The target is RusA, a bacterial endonuclease that resolves Holliday junctions in DNA. The site is a largely helical surface, bordered by loops and a short strand, where small alanines lie among charged side chains.

Target sequence: MIRLSIPFPPSTNRIWRHVGAKVLLSKEGRAYRARVAEAVMIARVQGLGRAPVVLTIHASMPDARRRDLDNLLKAAQDAMQAARLYEDDSQIVDLRIRRAGIDRVNPRLDVVLEAA

The starting binder is a nanobody: QVQLQESGGGLVQAGGSLRLSCAVSGITSDDAVDYWYRQAPGKQRELVAIIIDEVNTVYADSAKGRFTISRDNTKNTVYLQMDNLKPEDTAVYYCNAFDYYDSYWGQGTQVTVSS

Residues are numbered sequentially along each chain, not by an antibody scheme, and all mutations are in the binder. Every structure and binding effect described here is predicted, and none has been measured.

At the start, the binder's CDR1 meets the target's Leu24, Leu25, Arg30, Ala82 and Arg84. CDR2 lies along the target's helix from Arg30 to Met41, while CDR3 reaches its Arg33, Gln81 and Arg84.

## Trial 1: CDR2 and CDR3

The variant with Asn56→Asp, Asn96→Lys and Tyr100→Phe is predicted to be a badly compromised binder, with no reliable pose. Asn56 had rested on the target's Ala34, Asn96 had hydrogen-bonded to its Arg84, and Tyr100 to its Arg33. Lysine may be repelled by the arginine, and phenylalanine lacks tyrosine's hydroxyl, but the effects cannot be separated.

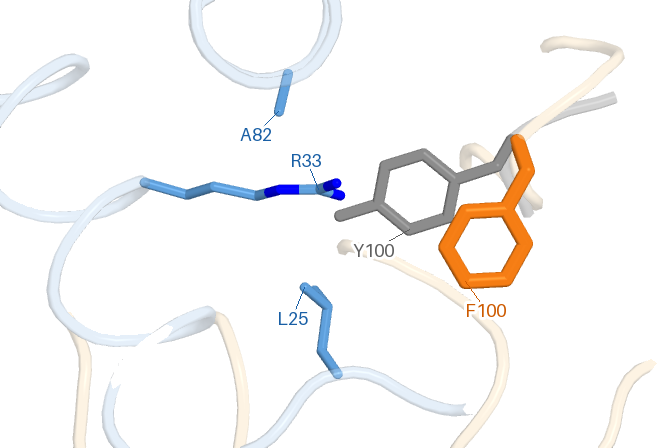
Tyr100→Phe is overlaid on the earlier pose near Leu25, Arg33 and Ala82, with the old side chain gray, the new one orange and target residues blue. Here and below, any dashes link polar atoms that lie close in one sampled model; only those that persist from model to model count as bonds in the text.

## Trial 2: CDR3

Carrying Tyr101→Lys and Ser103→Thr, the binder is predicted to be stronger than the starting design. Neither residue at 101 makes a steady contact, and threonine, like serine, only grazes the target's Arg84 and Glu87. The binder's Asn96 even loses its hydrogen bond to Arg84, so the contacts do not explain the gain. Both mutations are kept.

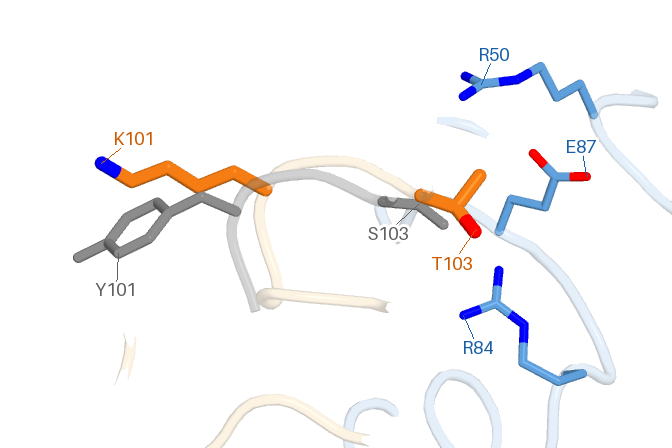
Ser103→Thr and Tyr101→Lys are shown with the target's Arg50, Arg84 and Glu87.

## Trial 3: All three CDRs

Relative to the best design so far, Asp31→Met, Ile52→Phe and Thr103→Glu greatly weaken the predicted association, leaving the pose uncertain. Asp31 had bonded to the backbone of the target's Leu25 and paired with its Arg30, while Ile52 had packed against the helix. Methionine cannot form that salt bridge, which is one possible cause.

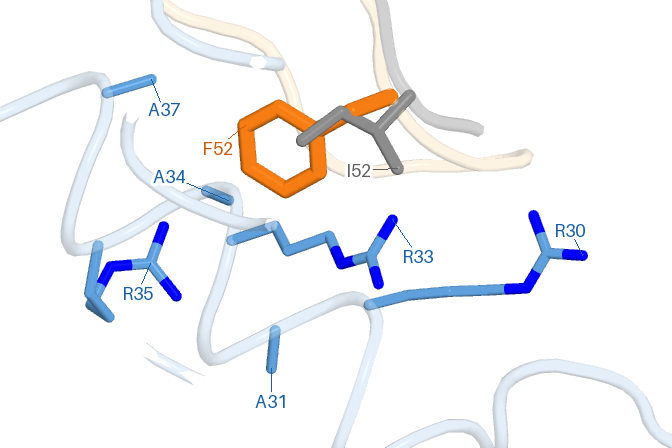
Ile52→Phe is overlaid on the earlier pose beside the target's Arg30, Arg33, Ala34 and Ala37.

## Trial 4: CDR2 and CDR3

Predicted engagement of the target falls sharply with Val58→Phe, Tyr100→Asp and Thr103→Asp, and no dependable pose emerges. Val58 had fitted against the target's Ala34, Ala37, Glu38 and Met41, where a rigid ring may be too bulky. Aspartate at 100 also gives up the ring that lay on the target's Arg33 and Ala82.

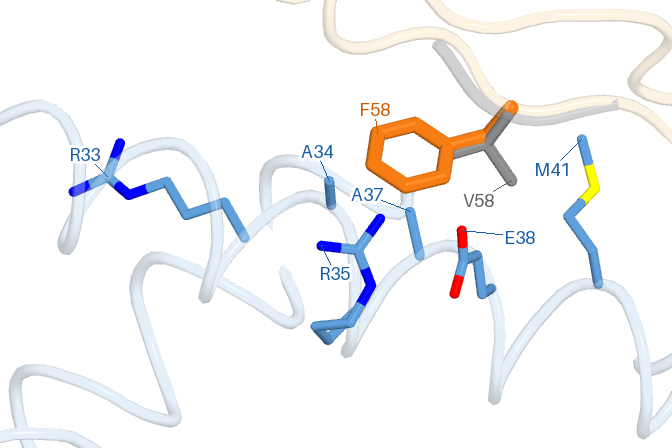
Val58→Phe is overlaid on the earlier pose near the target's Ala34, Ala37, Glu38 and Met41.

## Trial 5: CDR2

Modelled binding by the Glu54→Asp and Val58→Leu variant trails far behind that of the best design so far. Position 54 has no steady contact before or after. Leucine keeps valine's contacts with the target's Ala34, Ala37 and Glu38 but loses Met41. That lost packing may matter, or the shorter acid may disturb the loop.

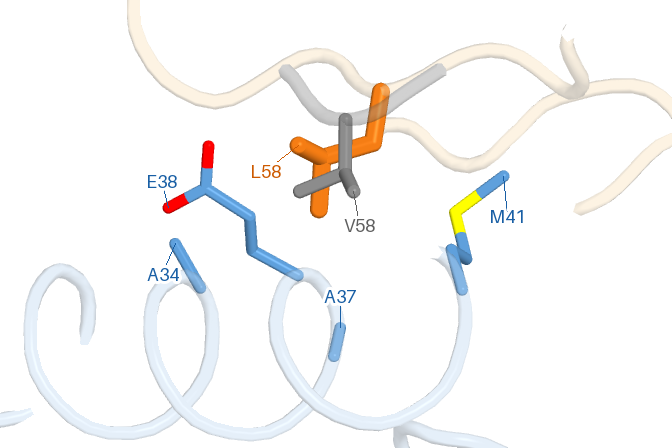
Val58→Leu is shown with the target's Ala34, Ala37, Glu38 and Met41.

## Trial 6: CDR2 and CDR3

The variant with Thr57→Ile, Val58→Phe and Asp102→Glu is expected to be a far worse binder, and its placement is unreliable. Thr57 had only brushed the target's Glu38, and Asp102 had no steady partner. Suspicion therefore falls again on a ring at the closely packed position 58.

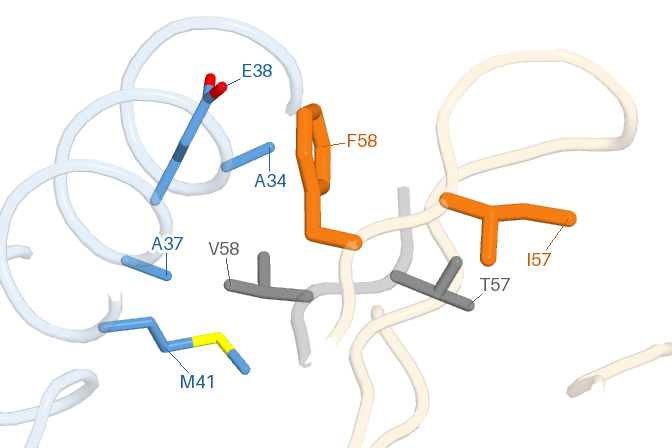
Val58→Phe and Thr57→Ile are shown with the target's Ala34, Ala37, Glu38 and Met41.

## Trial 7: Positions 50, 53 and 102

With Ile50→Ala, Asp53→Glu and Asp102→Lys, the nanobody is modelled as a severely impaired binder without a settled pose. Ile50 had packed against the target's Met41, and Asp53 had lightly touched its Arg30. Alanine may leave a gap, though the longer acid or the charge reversal could equally be responsible.

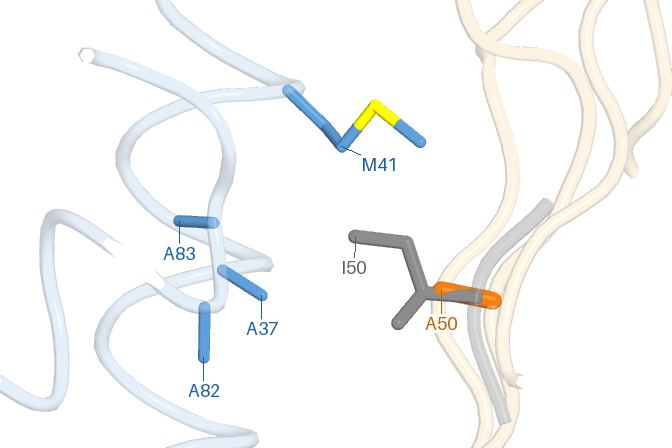
Ile50→Ala is overlaid on the earlier pose near the target's Ala37, Met41, Ala82 and Ala83.

## Trial 8: CDR1 and CDR2

Carrying Asp31→Ser, Tyr35→His and Asn56→Leu, the binder is predicted to be much weaker and cannot be placed reliably. Serine lacks the charge that paired Asp31 with the target's Arg30. Tyr35 had bonded to the backbone of the target's Ala82 and packed against Arg84, a reach that the shorter histidine may not match.

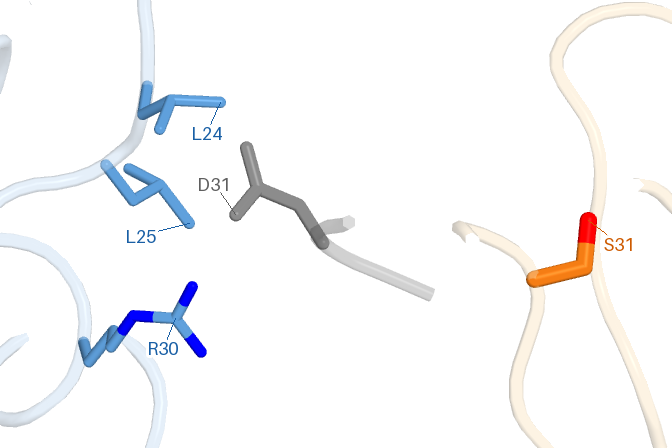
Asp31→Ser is overlaid on the earlier pose beside the target's Leu24, Leu25 and Arg30.

## Trial 9: CDR2 and CDR3

Asp53→Ala and Lys101→Asp greatly weaken the computed association, and the pose becomes uncertain. Asp53 had only skimmed the target's Arg30, and Lys101 had no steady contact. These contacts explain little, although charges can act at a distance and both mutations alter charge.

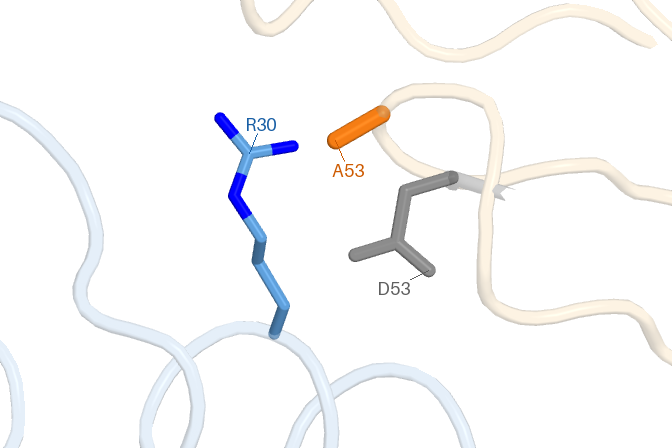
Asp53→Ala is overlaid on the earlier pose beside the target's Arg30.

## Trial 10: CDR2 and CDR3

Predicted engagement wanes steeply with Asn56→Asp and Tyr100→Asn, with no trustworthy pose. Asparagine at 100 can hydrogen-bond but offers little of the surface that tyrosine laid against the target's Arg33 and Ala82. The new charge at 56, beside the target's nonpolar Ala34, may also be costly.

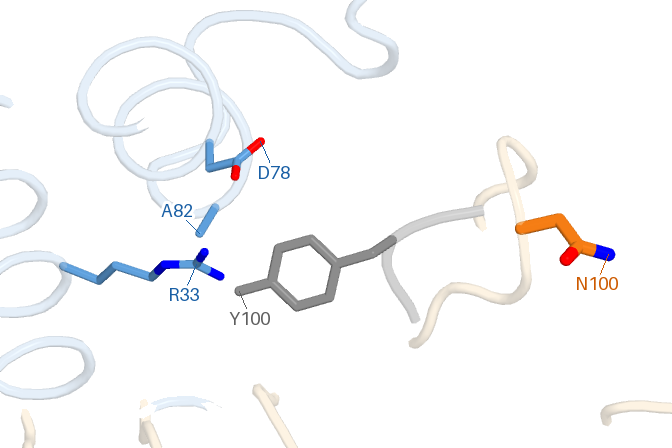
Tyr100→Asn is overlaid on the earlier pose near the target's Arg33, Asp78 and Ala82.

## Trial 11: All three CDRs

Modelled binding with Asp30→Ser, Ile50→Val and Tyr100→Ile falls far short of the best design so far, and the pose shifts. Ser30 loses aspartate's salt bridge to the target's Lys22 and its packing on Leu24. Position 50 moves from the target's Met41 to Ala34, and position 100 from Arg33 and Ala82 to Trp16 and Val23.

The binder's Asp31 gains a salt bridge to the target's Arg17, but Asp31 and Tyr35 lose their bonds to the target backbone. The new contacts apparently do not compensate.

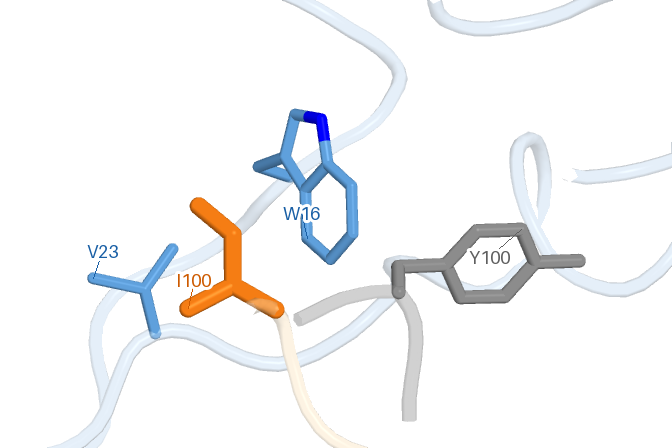
Tyr100→Ile is shown near the target's Trp16 and Val23, with the old binder overlaid on the new pose.

## Trial 12: CDR1 and CDR2

The Tyr35→Leu and Asp53→Tyr variant is expected to be a much poorer binder, with no convincing pose. Leucine cannot reproduce tyrosine's hydrogen bond to the backbone of the target's Ala82. At 53, a bulky neutral ring replaces an acid next to the target's Arg30, so either change could hurt.

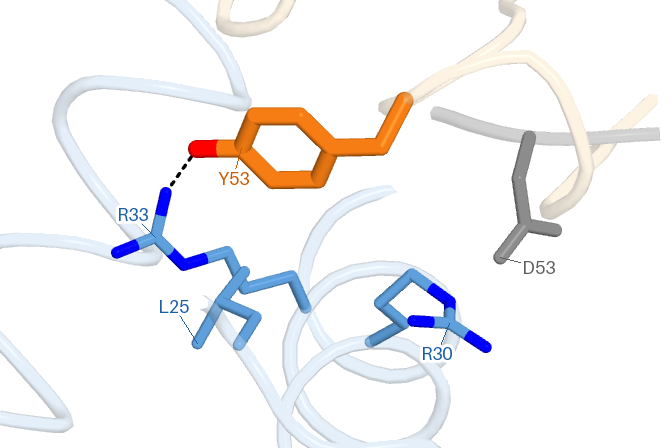
Asp53→Tyr is shown with the target's Leu25, Arg30 and Arg33.

## Trial 13: CDR1

The variant with Asp30→Gln and Tyr35→Gln is predicted to be heavily compromised, and its pose is unresolved. Neutral glutamine cannot keep the salt bridge from position 30 to the target's Lys22. At 35, it may lack the reach and flat surface that suited the target's Ala82 and Arg84.

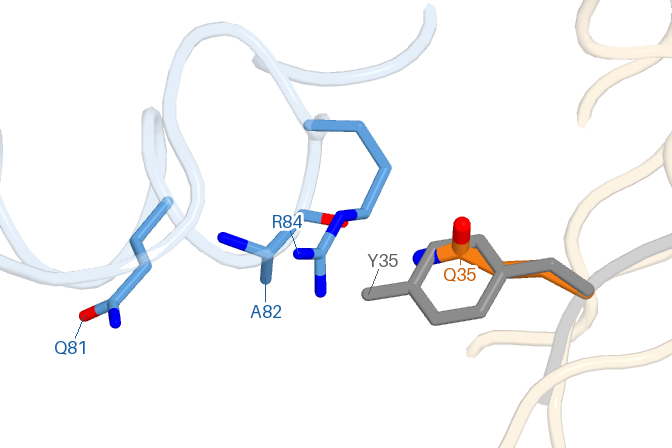
Tyr35→Gln is overlaid on the earlier pose near the target's Gln81, Ala82 and Arg84.

## Trial 14: CDR2 and CDR3

Carrying Ile52→Phe, Val58→Leu and Phe98→Leu, the binder is predicted to be stronger than the best design so far. Phe52 covers the target's Arg33, Ala34 and Ala37, exchanging isoleucine's Arg30 contact for Ala37. Leu58 gives up the target's Ala34 but keeps Ala37, Glu38 and Met41, and position 98 moves from Gln81 to Ala82.

The binder's Asp31 and Lys101 gain backbone hydrogen bonds with the target's Arg33 and Gln81, respectively, and Asn96 regains Arg84. Meanwhile, the binder's Ile50 leaves Met41 and its Tyr100 leaves Arg33, so those contacts appear dispensable here.

Phe52 and Leu58 each appeared earlier in a variant predicted to be far weaker, which suggests that their neighbors matter. No single mutation can take the credit, and all three are kept.

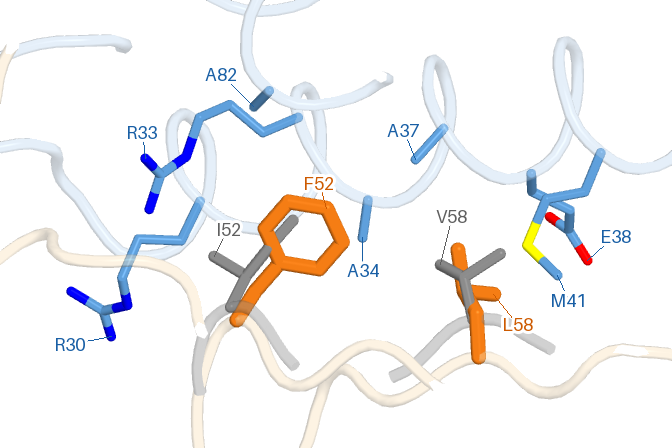
Val58→Leu and Ile52→Phe are shown with the target's Arg33, Ala34, Ala37, Glu38 and Met41.

## Trial 15: CDR2

Relative to the best design so far, Glu54→Asp and Asn56→Val sharply weaken the predicted association, leaving no reliable pose. Asn56 had rested on the target's Ala34, and branched, nonpolar valine may fit this part of the loop poorly. Glu54 had no steady contact, but its mutation also featured in trial 5 and remains a suspect.

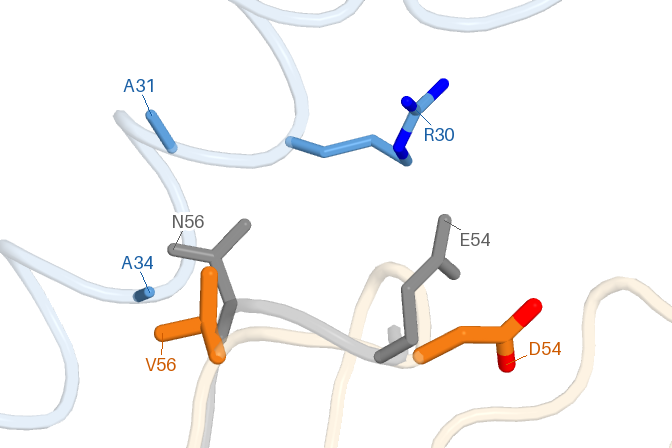
Asn56→Val and Glu54→Asp are overlaid on the earlier pose near the target's Arg30, Ala31 and Ala34.

## Trial 16: CDR3

Computed engagement drops steeply with Asn96→Lys and Leu98→Val, and the pose is uncertain. As in trial 1, lysine puts a positive charge where asparagine had bonded to the target's Arg84. Valine may also be too short to maintain leucine's packing on the target's Ala82.

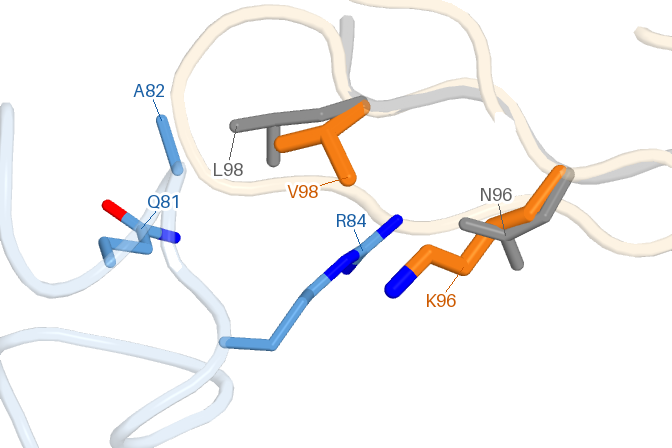
Leu98→Val and Asn96→Lys are overlaid on the earlier pose near the target's Gln81, Ala82 and Arg84.

## Trial 17: CDR2 and CDR3

Predicted binding with Asn56→Tyr and Lys101→Arg lags far behind the best design so far, with no dependable pose. Lys101 had come to pair with the target's Asp89, close to its like-charged Lys74. Arginine preserves the charge but may fit differently, while tyrosine at 56 may crowd the target's Ala34.

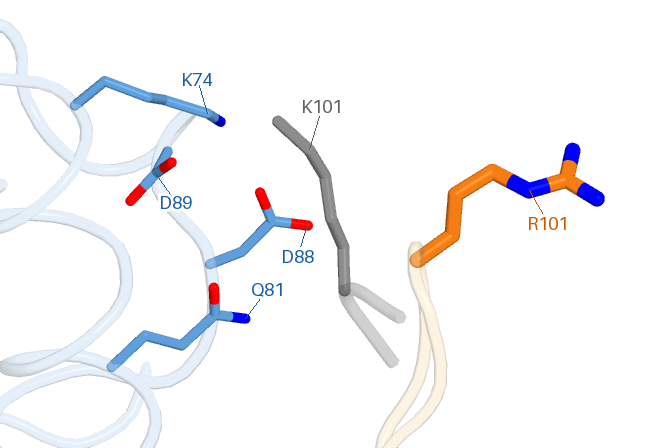
Lys101→Arg is overlaid on the earlier pose near the target's Lys74, Gln81, Asp88 and Asp89.

## Trial 18: CDR1 and CDR3

The Thr28→Ser and Asp99→Ile variant is expected to be a better binder than the best design so far. Ser28 just brushes the target's Lys22, where threonine made no steady contact, and position 99 has no steady partner in either form. The binder's Asp31 gains packing on the target's Leu24, and its Asp102 no longer sits near the target's like-charged Asp88. The benefit may therefore be indirect. Both mutations are kept.

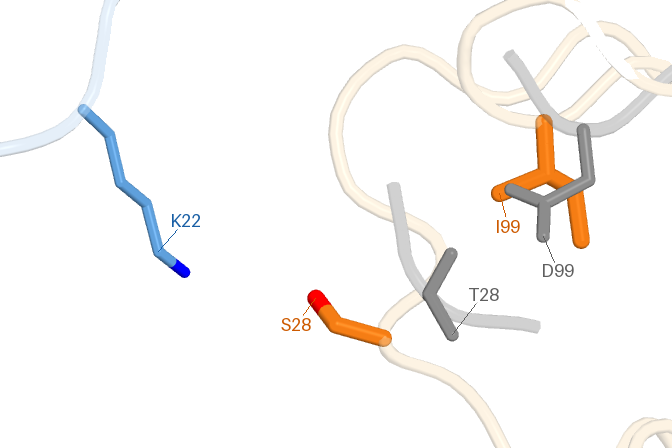
Thr28→Ser and Asp99→Ile are shown with the target's Lys22.

## The resulting design

The best design overall comes from trial 18 and is predicted to bind far better than the start, with a confidently modelled interface. It carries Thr28→Ser, Ile52→Phe, Val58→Leu, Phe98→Leu, Asp99→Ile, Tyr101→Lys and Ser103→Thr.

Final sequence: QVQLQESGGGLVQAGGSLRLSCAVSGISSDDAVDYWYRQAPGKQRELVAIIFDEVNTLYADSAKGRFTISRDNTKNTVYLQMDNLKPEDTAVYYCNALIYKDTYWGQGTQVTVSS

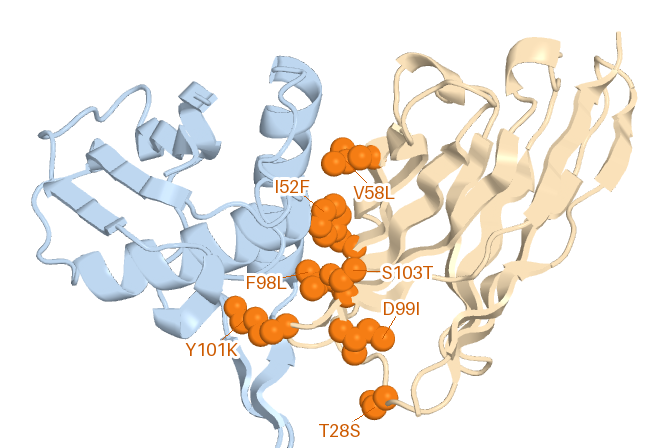
The final complex shows the target in pale blue and the binder in pale orange, with side chains that differ from the start as orange spheres.

## What the predictions favor

The predictions favor nonpolar packing on the target's helices. The binder's Phe52 covers the target's Arg33, Ala34 and Ala37, its Leu58 and framework Leu47 meet Met41, and its Leu98 lies against Gln81 and Ala82.

Around this packing, they favor complementary charges: the binder's Asp30, Asp53, Asp61 and Lys101 pair with the target's Lys22, Arg30, Arg44 and Asp89, respectively. The binder's Asp31 and Tyr35 bond to the target backbone at Leu25 and Ala82. Neutral polar side chains suit the remaining arginines, with the binder's Tyr37, Asn96 and Thr103 bonding to the target's Arg84, and its Asn56 to Arg35.

Changes to approach cautiously are a ring at binder position 58, lysine at 96, an acid at 103, and replacement of Asp30, Asp31, Tyr35, Ile50, Asp53, Glu54, Asn56 or Tyr100. All occurred only in variants predicted to be far weaker, but always alongside other mutations, so the evidence against any one is indirect.